# Substitutions in a minibinder against a hemerythrin-like domain-containing protein

The target was a hemerythrin-like domain-containing protein.

Target sequence: MDALDRLAEPGLDLLGRVDTLLAGGAPEGHRLWPLLRRMQVLPGEAVRGFLDLHPAPLADAGHAVRGLVREYDKVCHLLTDPAAWSGPAASAYDQARSALLRHLDEGPESLVGRLESTAGYADALADWVEGSRLALARALADVLGSAEAVRVRVATAPGAEAGTVGPLAAADVAYRVLSVLGVAYDGAETLLRQWSPSLAETTWRGPAGGPTRYDTVTRVGR

Starting binder sequence: ERFYIRRKGGLLKPLHEAAKEAAYELIGLAEELEEMGLKDEARALKAKVRAMLESSDEKDPEELWKEFEELVKEFIRLLRRMKEEPAEEER

A model of the two together, with the target as the first chain:
Amino acid sequence: MDALDRLAEPGLDLLGRVDTLLAGGAPEGHRLWPLLRRMQVLPGEAVRGFLDLHPAPLADAGHAVRGLVREYDKVCHLLTDPAAWSGPAASAYDQARSALLRHLDEGPESLVGRLESTAGYADALADWVEGSRLALARALADVLGSAEAVRVRVATAPGAEAGTVGPLAAADVAYRVLSVLGVAYDGAETLLRQWSPSLAETTWRGPAGGPTRYDTVTRVGR
Amino acid sequence: ERFYIRRKGGLLKPLHEAAKEAAYELIGLAEELEEMGLKDEARALKAKVRAMLESSDEKDPEELWKEFEELVKEFIRLLRRMKEEPAEEER
Repeated sequence: MDALDRLAEPGLDLLGRVDTLLAGGAPEGHRLWPLLRRMQVLPGEAVRGFLDLHPAPLADAGHAVRGLVREYDKVCHLLTDPAAWSGPAASAYDQARSALLRHLDEGPESLVGRLESTAGYADALADWVEGSRLALARALADVLGSAEAVRVRVATAPGAEAGTVGPLAAADVAYRVLSVLGVAYDGAETLLRQWSPSLAETTWRGPAGGPTRYDTVTRVGR
Repeated sequence: ERFYIRRKGGLLKPLHEAAKEAAYELIGLAEELEEMGLKDEARALKAKVRAMLESSDEKDPEELWKEFEELVKEFIRLLRRMKEEPAEEER
């Protein structure tokens, strides 16, 4: 349980009130409007969706991929020596051994190379989630202790009368929260661009002179 | 609204796609075992990998990669057996 998880209950209560006050739109001319147009989401909705992102499963996936790299290193060591016997079966083994070694470990487009790239993406994504959750928790802590939060709570209390103070305070809280989320998702877009070319080039090719087998997977995306 | 939901789903997609590509590569590796003479065992492994692929979109990335790890370990066990028992089997 991290800082964002600990703030989720009071944070979502406040932001639910903010979303209610902003259901009809933000005050005219408010600096929140560019963020609303860009993101098309109210802050309570956005934070609720973001709480589902956790770094541990992604870090664990990265660890599993690196475990696979270590297993394939063992395979490469097992395949280092040619057949110790002779005959047609030994020749078939040596040909298959050579093909496997090239496929597993030859260059960045090899299976090992692509697994290492995938593990790197998983780790980078986990780090991004962790950093983004922390940034959002700091923003929630700041708004929860703010004068604007008090105004939002007063404006949404039973028997509260309509006015301009509640919506203005709600827009100020929303701006602070959505600004942080906007920066986080800009970072996510950068992350995808950095790793997308390496994943787009993961196309397995059969041994030289042989046709592609039923491994005709020729693209990263399905 | 939908902008960030779509971007969240897009963030996980590279991990799912990479696992599918790695699974197709494992099928290719199992075909080499088949050529080395472990025909029944290689065919059984390929069937398991194909079953994993059919359900892959429904799994979290960690679950998918752990399932794939078990299949790779099975491949390695078969490869070790092949080295210890020189292939004289019919293909």

All structures and effects on binding described here were computed, and none was measured in an experiment.

## Helix 1 and the N-terminal loop

The first mutant carried E25->L in the binder's helix 1, and its predicted recognition of the target was poorer than the starting design's. The glutamate had formed a salt bridge with target R114, hydrogen bonded to H103 and the backbone of W204, and rested against L111. Leucine touched target H103 and L111 but made none of the polar bonds. The binder also moved, and its L29 came away from target Y72, H103 and L104. This partly polar site seemed a poor home for a purely hydrophobic side chain, and the starting design remained the running best.

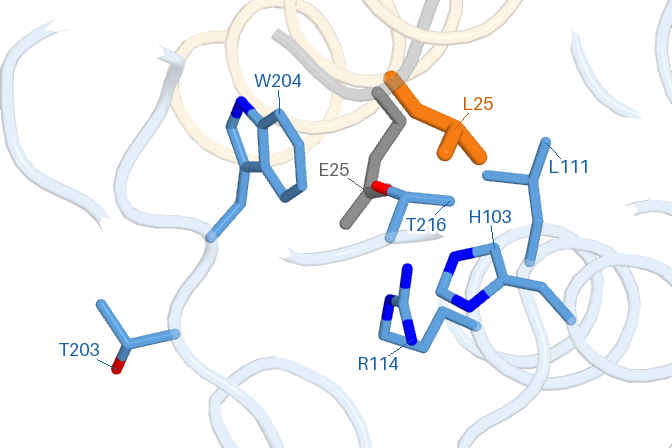
E25->L is shown with the old side chain in gray, the new one in orange, and target residues including H103, L111, R114 and W204 in blue. Only one of the repeated predictions is pictured each time, with dashes for its possible hydrogen bonds; the text follows the consensus of the predictions, so the two can differ.

With L11->F and R80->I together, predicted binding held. Phenylalanine kept the backbone hydrogen bond to target Y121 and the contacts with L125, W128 and L192, and also reached A188. On helix 3, isoleucine lay against target L78 as arginine had. The binder settled differently, and its K8 lost touch with target L53. The hydrophobic pocket around position 11 apparently had room for a ring, but the pair brought no net gain and was not kept.

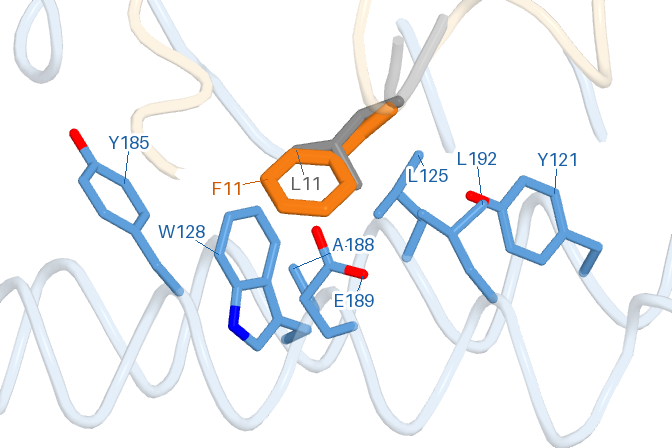
L11->F is shown among target Y121, L125, W128, A188 and L192.

The computed effect of E25->N on binding was neutral. Asparagine gave up the glutamate's salt bridge and hydrogen bonds and simply lay against target L111 and W204. As the binder repositioned, its E21, Y24 and E32 met target T202, R213 and P207, respectively, while its L29 left target H103 and L104 and its M36 left target A96. The salt bridge thus looked dispensable, though the new contacts may have offset its loss. E25 stayed.

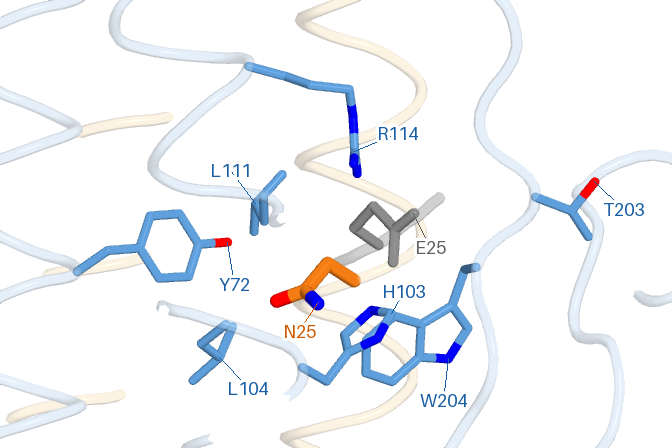
E25->N is shown beside target H103, L111, R114 and W204.

With Y4->G and E21->A, the binder was predicted to rank alongside the running best. Position 4, in the N-terminal loop, had no consistent target contact as either tyrosine or glycine. E21 had none either, whereas alanine touched target W204 in an altered pose that separated binder L29 from target H103. Trimming these uninvolved side chains seemed to cost little, and neither substitution was carried forward.

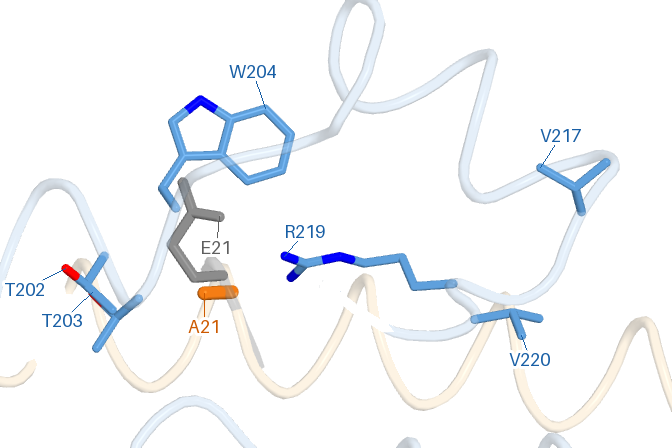
E21->A is shown near target T202, T203 and W204.

In the E25->Q mutant, modelled recognition of the target was intact. Glutamine, close to glutamate in shape but uncharged, kept the hydrogen bond to target H103 and the contact with L111 while losing the bonds to R114 and W204. Elsewhere, binder L29 lost target H103 and binder L79 lost target V75. Together with asparagine and leucine, this suggested that polarity mattered more than charge at position 25. The running best was unchanged.

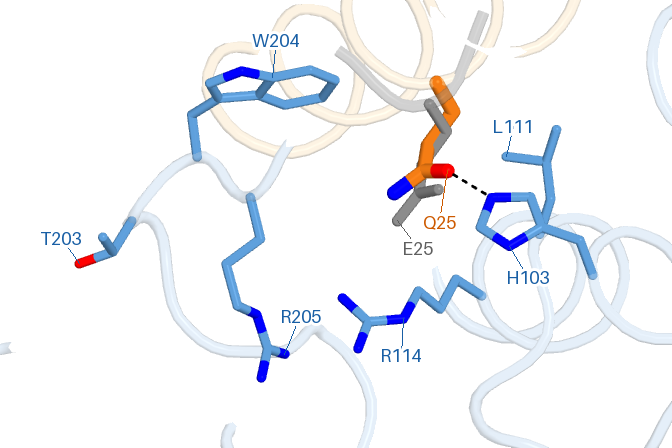
E25->Q is shown with target H103, L111, R114 and W204.

Predicted binding also held with L15->M. Leucine had sat against target Y121 and A122, and the longer methionine extended to T118 as well. Binder E25 gained a backbone hydrogen bond with target H103, while binder L79 slipped off target V75. Either hydrophobic side chain appeared to cover this patch adequately, and L15 was retained.

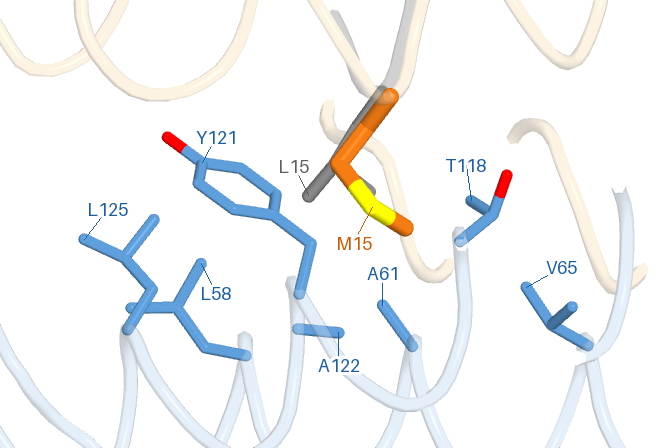
L15->M is shown facing target T118, Y121 and A122.

The predicted effect of K8->P on binding was favorable. Lysine had made a salt bridge with target D52 and touched L53. Proline gave up the salt bridge and nestled against target G49, F50 and L53, and the binder adjusted so that its L12 reached target L58. A compact nonpolar ring plausibly suited this surface better than a flexible charged chain. Proline is also often tolerated at the start of a helix, where it can restrain the backbone. This mutant became the running best.

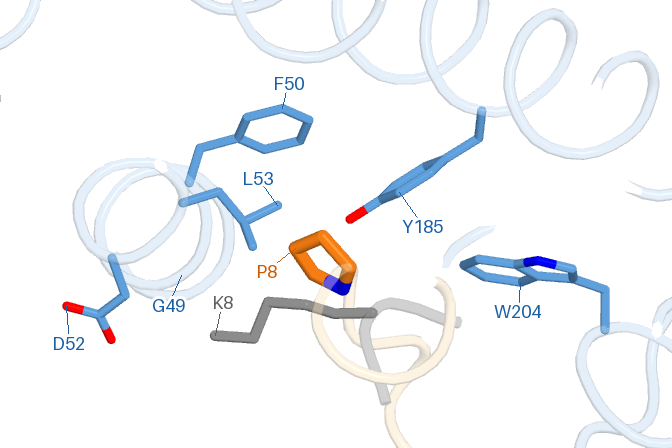
K8->P is shown next to target G49, F50, D52 and L53.

With E1->G added, the binder was expected to rank level with the running best. The terminal glutamate had only grazed target R37, and glycine made no lasting contact. There was apparently little to lose at this tip of the chain, and the substitution was not kept.

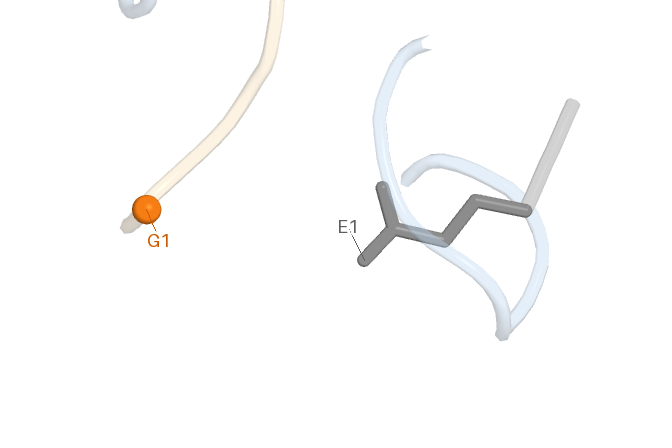
E1->G is shown with the old binder laid onto the new pose and no target residue near enough to draw.

In the E25->H mutant, predicted recognition of the target was preserved. In the running best, which now carried P8, E25 touched target L111 and paired with R114. Histidine lost that pairing but lay against target H103 and L111 and hydrogen bonded to the H103 backbone. The binder moved, bringing its E21 onto target W204 and costing the packing of its L29 with target L104 and its K83 with target L78. Once again a polar residue could stand in for glutamate without improving on it, so E25 remained.

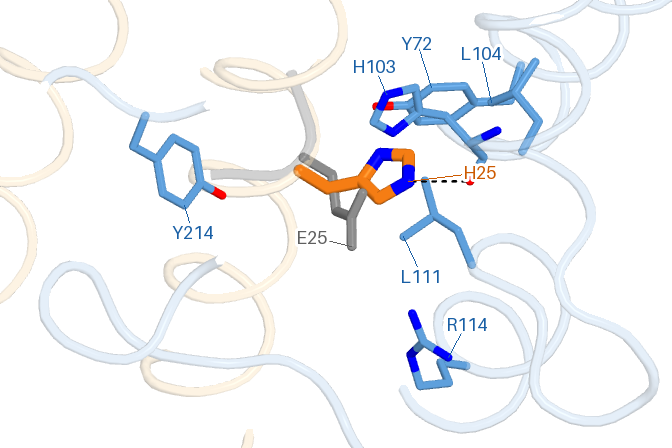
E25->H is shown with target H103, L104, L111 and R114.

## Helix 3 and the adjoining face of helix 1

Predicted binding worsened with E62->L. The glutamate, on helix 3, had touched target D60 and A61, despite sharing the aspartate's negative charge. Leucine removed that repulsion but only brushed target P57, L58 and A61. Further along, binder F75 traded target V75 for Y72 and binder R80 lost target L78, although binder E21 gained a salt bridge with target R114. Leucine may have been left too exposed to repay the loss of a well-solvated side chain. It was discarded.

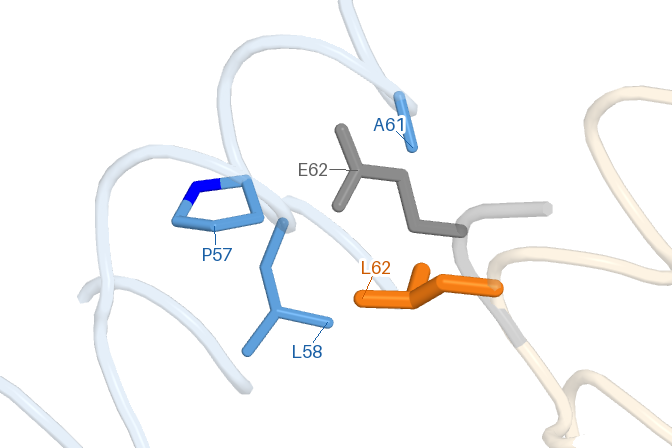
E62->L is shown near target P57, L58 and A61, with the old binder laid onto the new pose.

The combined effect of F3->M and E69->Q on computed binding was negligible. Neither residue at position 3 held a stable contact. E69 had lain against target G67 and L68, close to the like charge of E71, and glutamine removed the charge but kept only the G67 contact. Any electrostatic relief may have been cancelled by the reduced packing. Both substitutions were left behind.

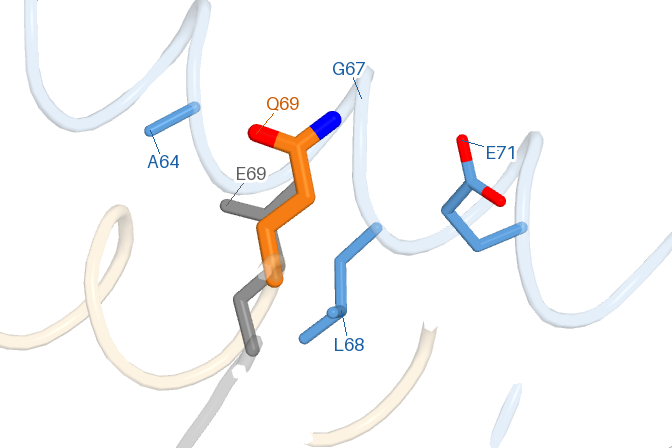
E69->Q is shown opposite target A64, G67, L68 and E71.

With E32->K, the binder's predicted rank was about that of the running best. Glutamate had rested on target A99 and L100, and lysine kept L100 alone. Since reversing the charge made so little difference, this helix 1 position probably touched the target through the aliphatic stem that both side chains share. E32 stayed in place.

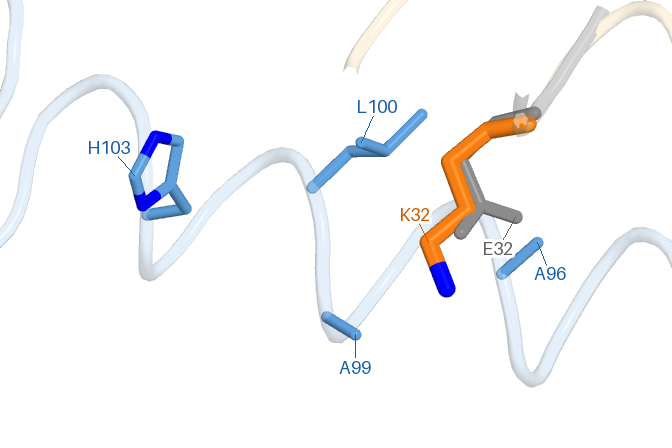
E32->K is shown alongside target A96, A99, L100 and H103.

In the A18->L mutant, modelled recognition of the target was far poorer. Alanine had fitted against target T118, and leucine additionally reached L199 and T202. The binder was displaced, however, with its P8 meeting target Y185 and its E69 leaving target L68. The likeliest reading is that helix 1 ran close to the target here and the extra bulk disturbed its seating, so touching more residues did not mean a better fit. A18 was retained.

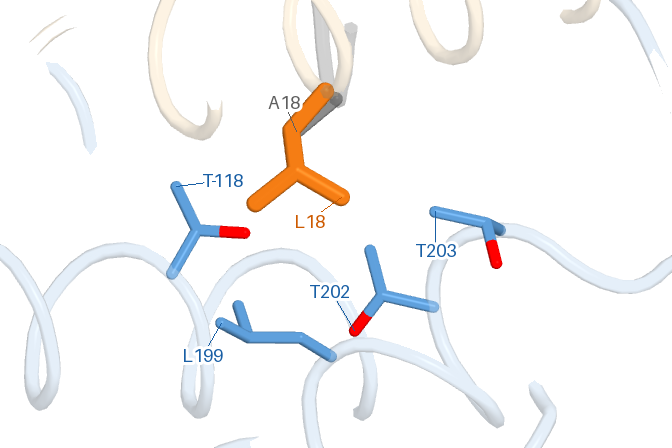
A18->L is shown with target T118, L199, T202 and T203.

With K73->H and K83->Y, predicted binding worsened sharply. K73 had lain against the oppositely charged target E71, whereas histidine only skimmed target L68. K83 had hydrogen bonded to the backbone of target L78, and tyrosine kept the contact but not the bond. In the rearranged complex, binder E25, L29 and F75 lost target L111, Y72 and V75, respectively. One or both lysines probably helped to position helix 3, but their contributions could not be separated. Both lysines stayed.

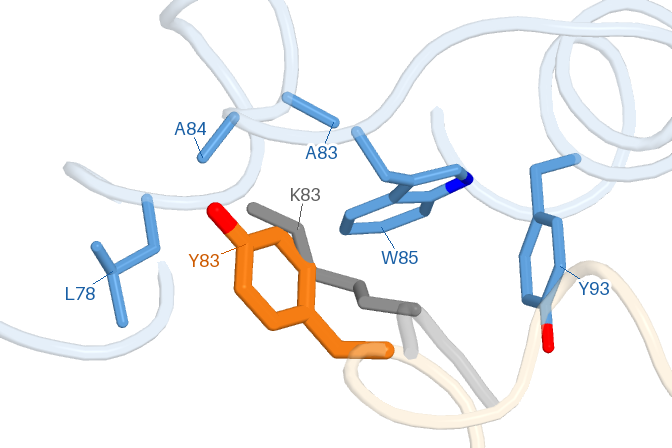
K83->Y is shown near target L78, W85 and Y93.

## Hydrophobic contacts along both helices

The predicted effect of L11->M with M36->Y on binding was favorable. Methionine at position 11 preserved the backbone hydrogen bond to target Y121 and the contacts with L125, W128, A188 and L192, while exchanging W204 for L191. At position 36, tyrosine touched target A92 and A96, where methionine had touched Y93 and A96. Binder R6 also gained a backbone hydrogen bond with target Y185, and binder P8 reached target W128.

A flexible methionine may have followed the pocket more closely, or the tyrosine ring may have lain well over the target's small alanines. Neither substitution was tested alone, so the credit belonged to the pair, and both joined P8 in the running best.

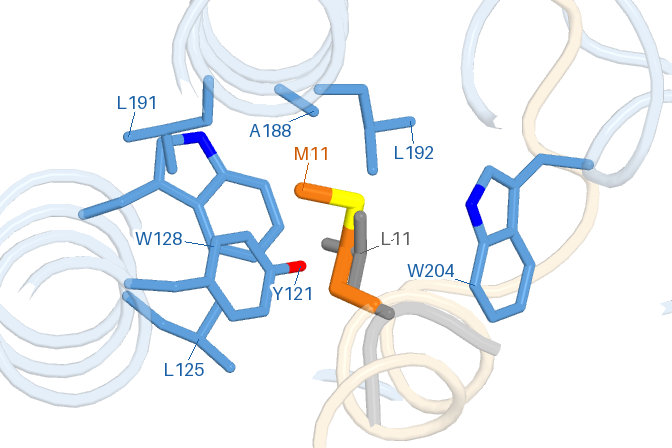
L11->M is shown among target Y121, L125, W128, A188, L191 and L192.

With P14->Y and E62->F, the binder was predicted to rank far below the running best. Tyrosine touched target Y121 and L199 just as proline had, finding no new partner for its bulk. Phenylalanine extended position 62 from target A61 to P57 and L58 as well. The binder shifted and lost recent gains: its R6 no longer bonded to target Y185, its P8 left target W128, and its M11 left target L191. Crowding at position 14 was one plausible cause, though leucine had already suggested that position 62 disfavored hydrophobic residues. The pair was dropped.

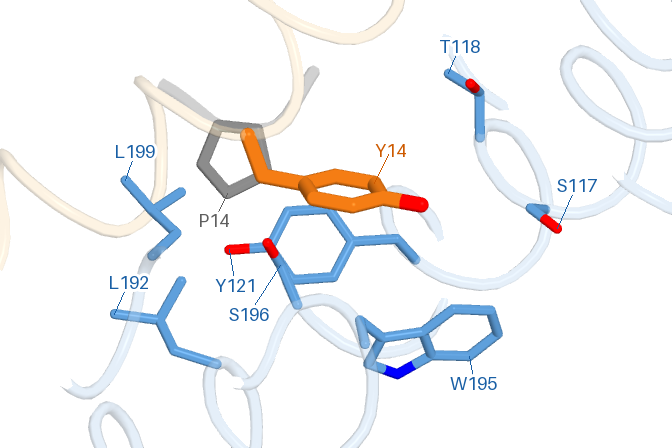
P14->Y is shown beside target Y121, L192, S196 and L199.

In the L29->M mutant, predicted recognition of the target was better. Methionine touched the same target residues as leucine, namely Y72, L100, H103 and L104, so the local contacts did not explain the gain. An unbranched chain may have fitted among them more comfortably. Farther away, binder F3 picked up target W204 and binder P14 picked up target S196. M29 was carried into the running best.

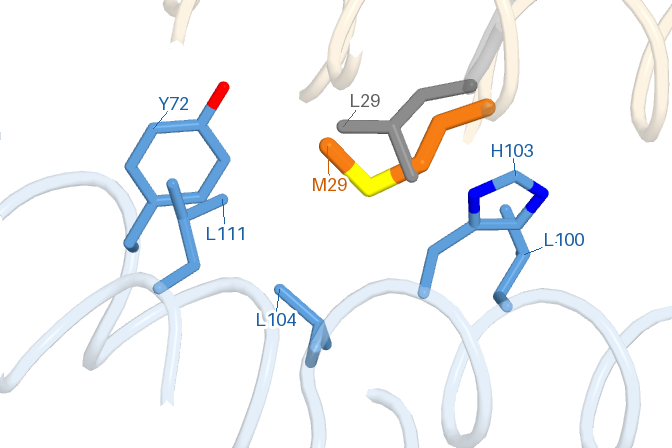
L29->M is shown with target Y72, L100, H103 and L104.

With E63->Q and F68->L, computed binding held. Position 63 had no persistent target contact before or after. Binder position 68 rested against the target's own L68 as either phenylalanine or leucine, suggesting that an aromatic ring was not essential there. Neither substitution was adopted.

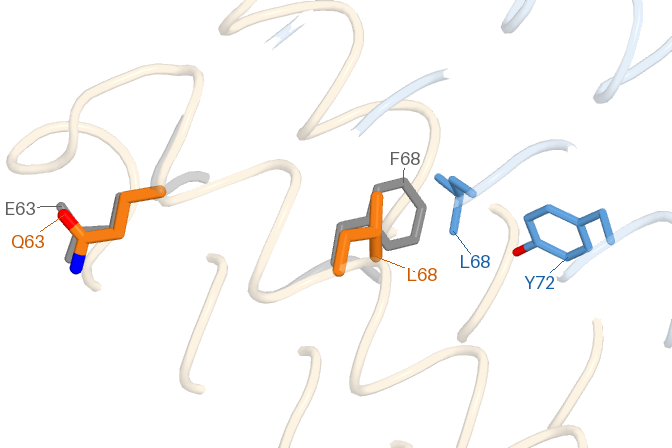
F68->L and E63->Q are shown with target L68 and Y72.

## The interface as a whole

The best design overall combined K8->P, L11->M, L29->M and M36->Y, all in helix 1. It was predicted to bind far better than the starting design, and its interface was modelled with confidence.

Final binder sequence: ERFYIRRPGGMLKPLHEAAKEAAYELIGMAEELEEYGLKDEARALKAKVRAMLESSDEKDPEELWKEFEELVKEFIRLLRRMKEEPAEEER

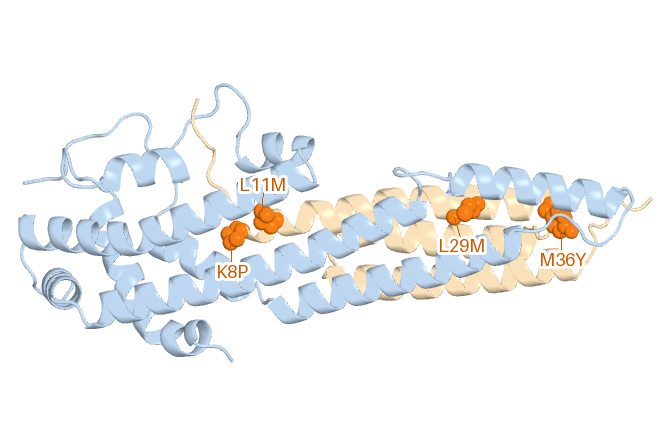
The final complex is shown with the target in pale blue, the binder in pale orange, and the side chains that differ from the start as orange spheres.

The predictions favored a closely fitted, largely nonpolar face on helix 1. That meant proline at binder position 8 against target G49, F50 and L53, a hydrophobic residue at 11 in the pocket around target L125, W128 and L192, and methionine at 29 among target Y72, L100, H103 and L104. Methionine at 11 and tyrosine at 36 were favored as a pair. Position 15 accepted leucine or methionine, position 32 accepted either charge, and position 25 accepted every polar residue tried.

On helix 3, the modelled interface ran through binder W65, F68, V72, F75, I76 and L79, which covered the target helix from V65 to L79. Of these, only position 68 was varied, and leucine served about as well there. Around that hydrophobic strip, the predictions favored keeping the binder's charged E62, K73 and K83, with the lysines tested only together.

The substitutions to avoid, by these predictions, were extra bulk in place of A18, leucine at position 25 or 62, and the combination of aromatic rings at 14 and 62. Removing a like-charge pairing brought no predicted gain, and a larger side chain that reached more of the target could still leave the binder as a whole less well seated.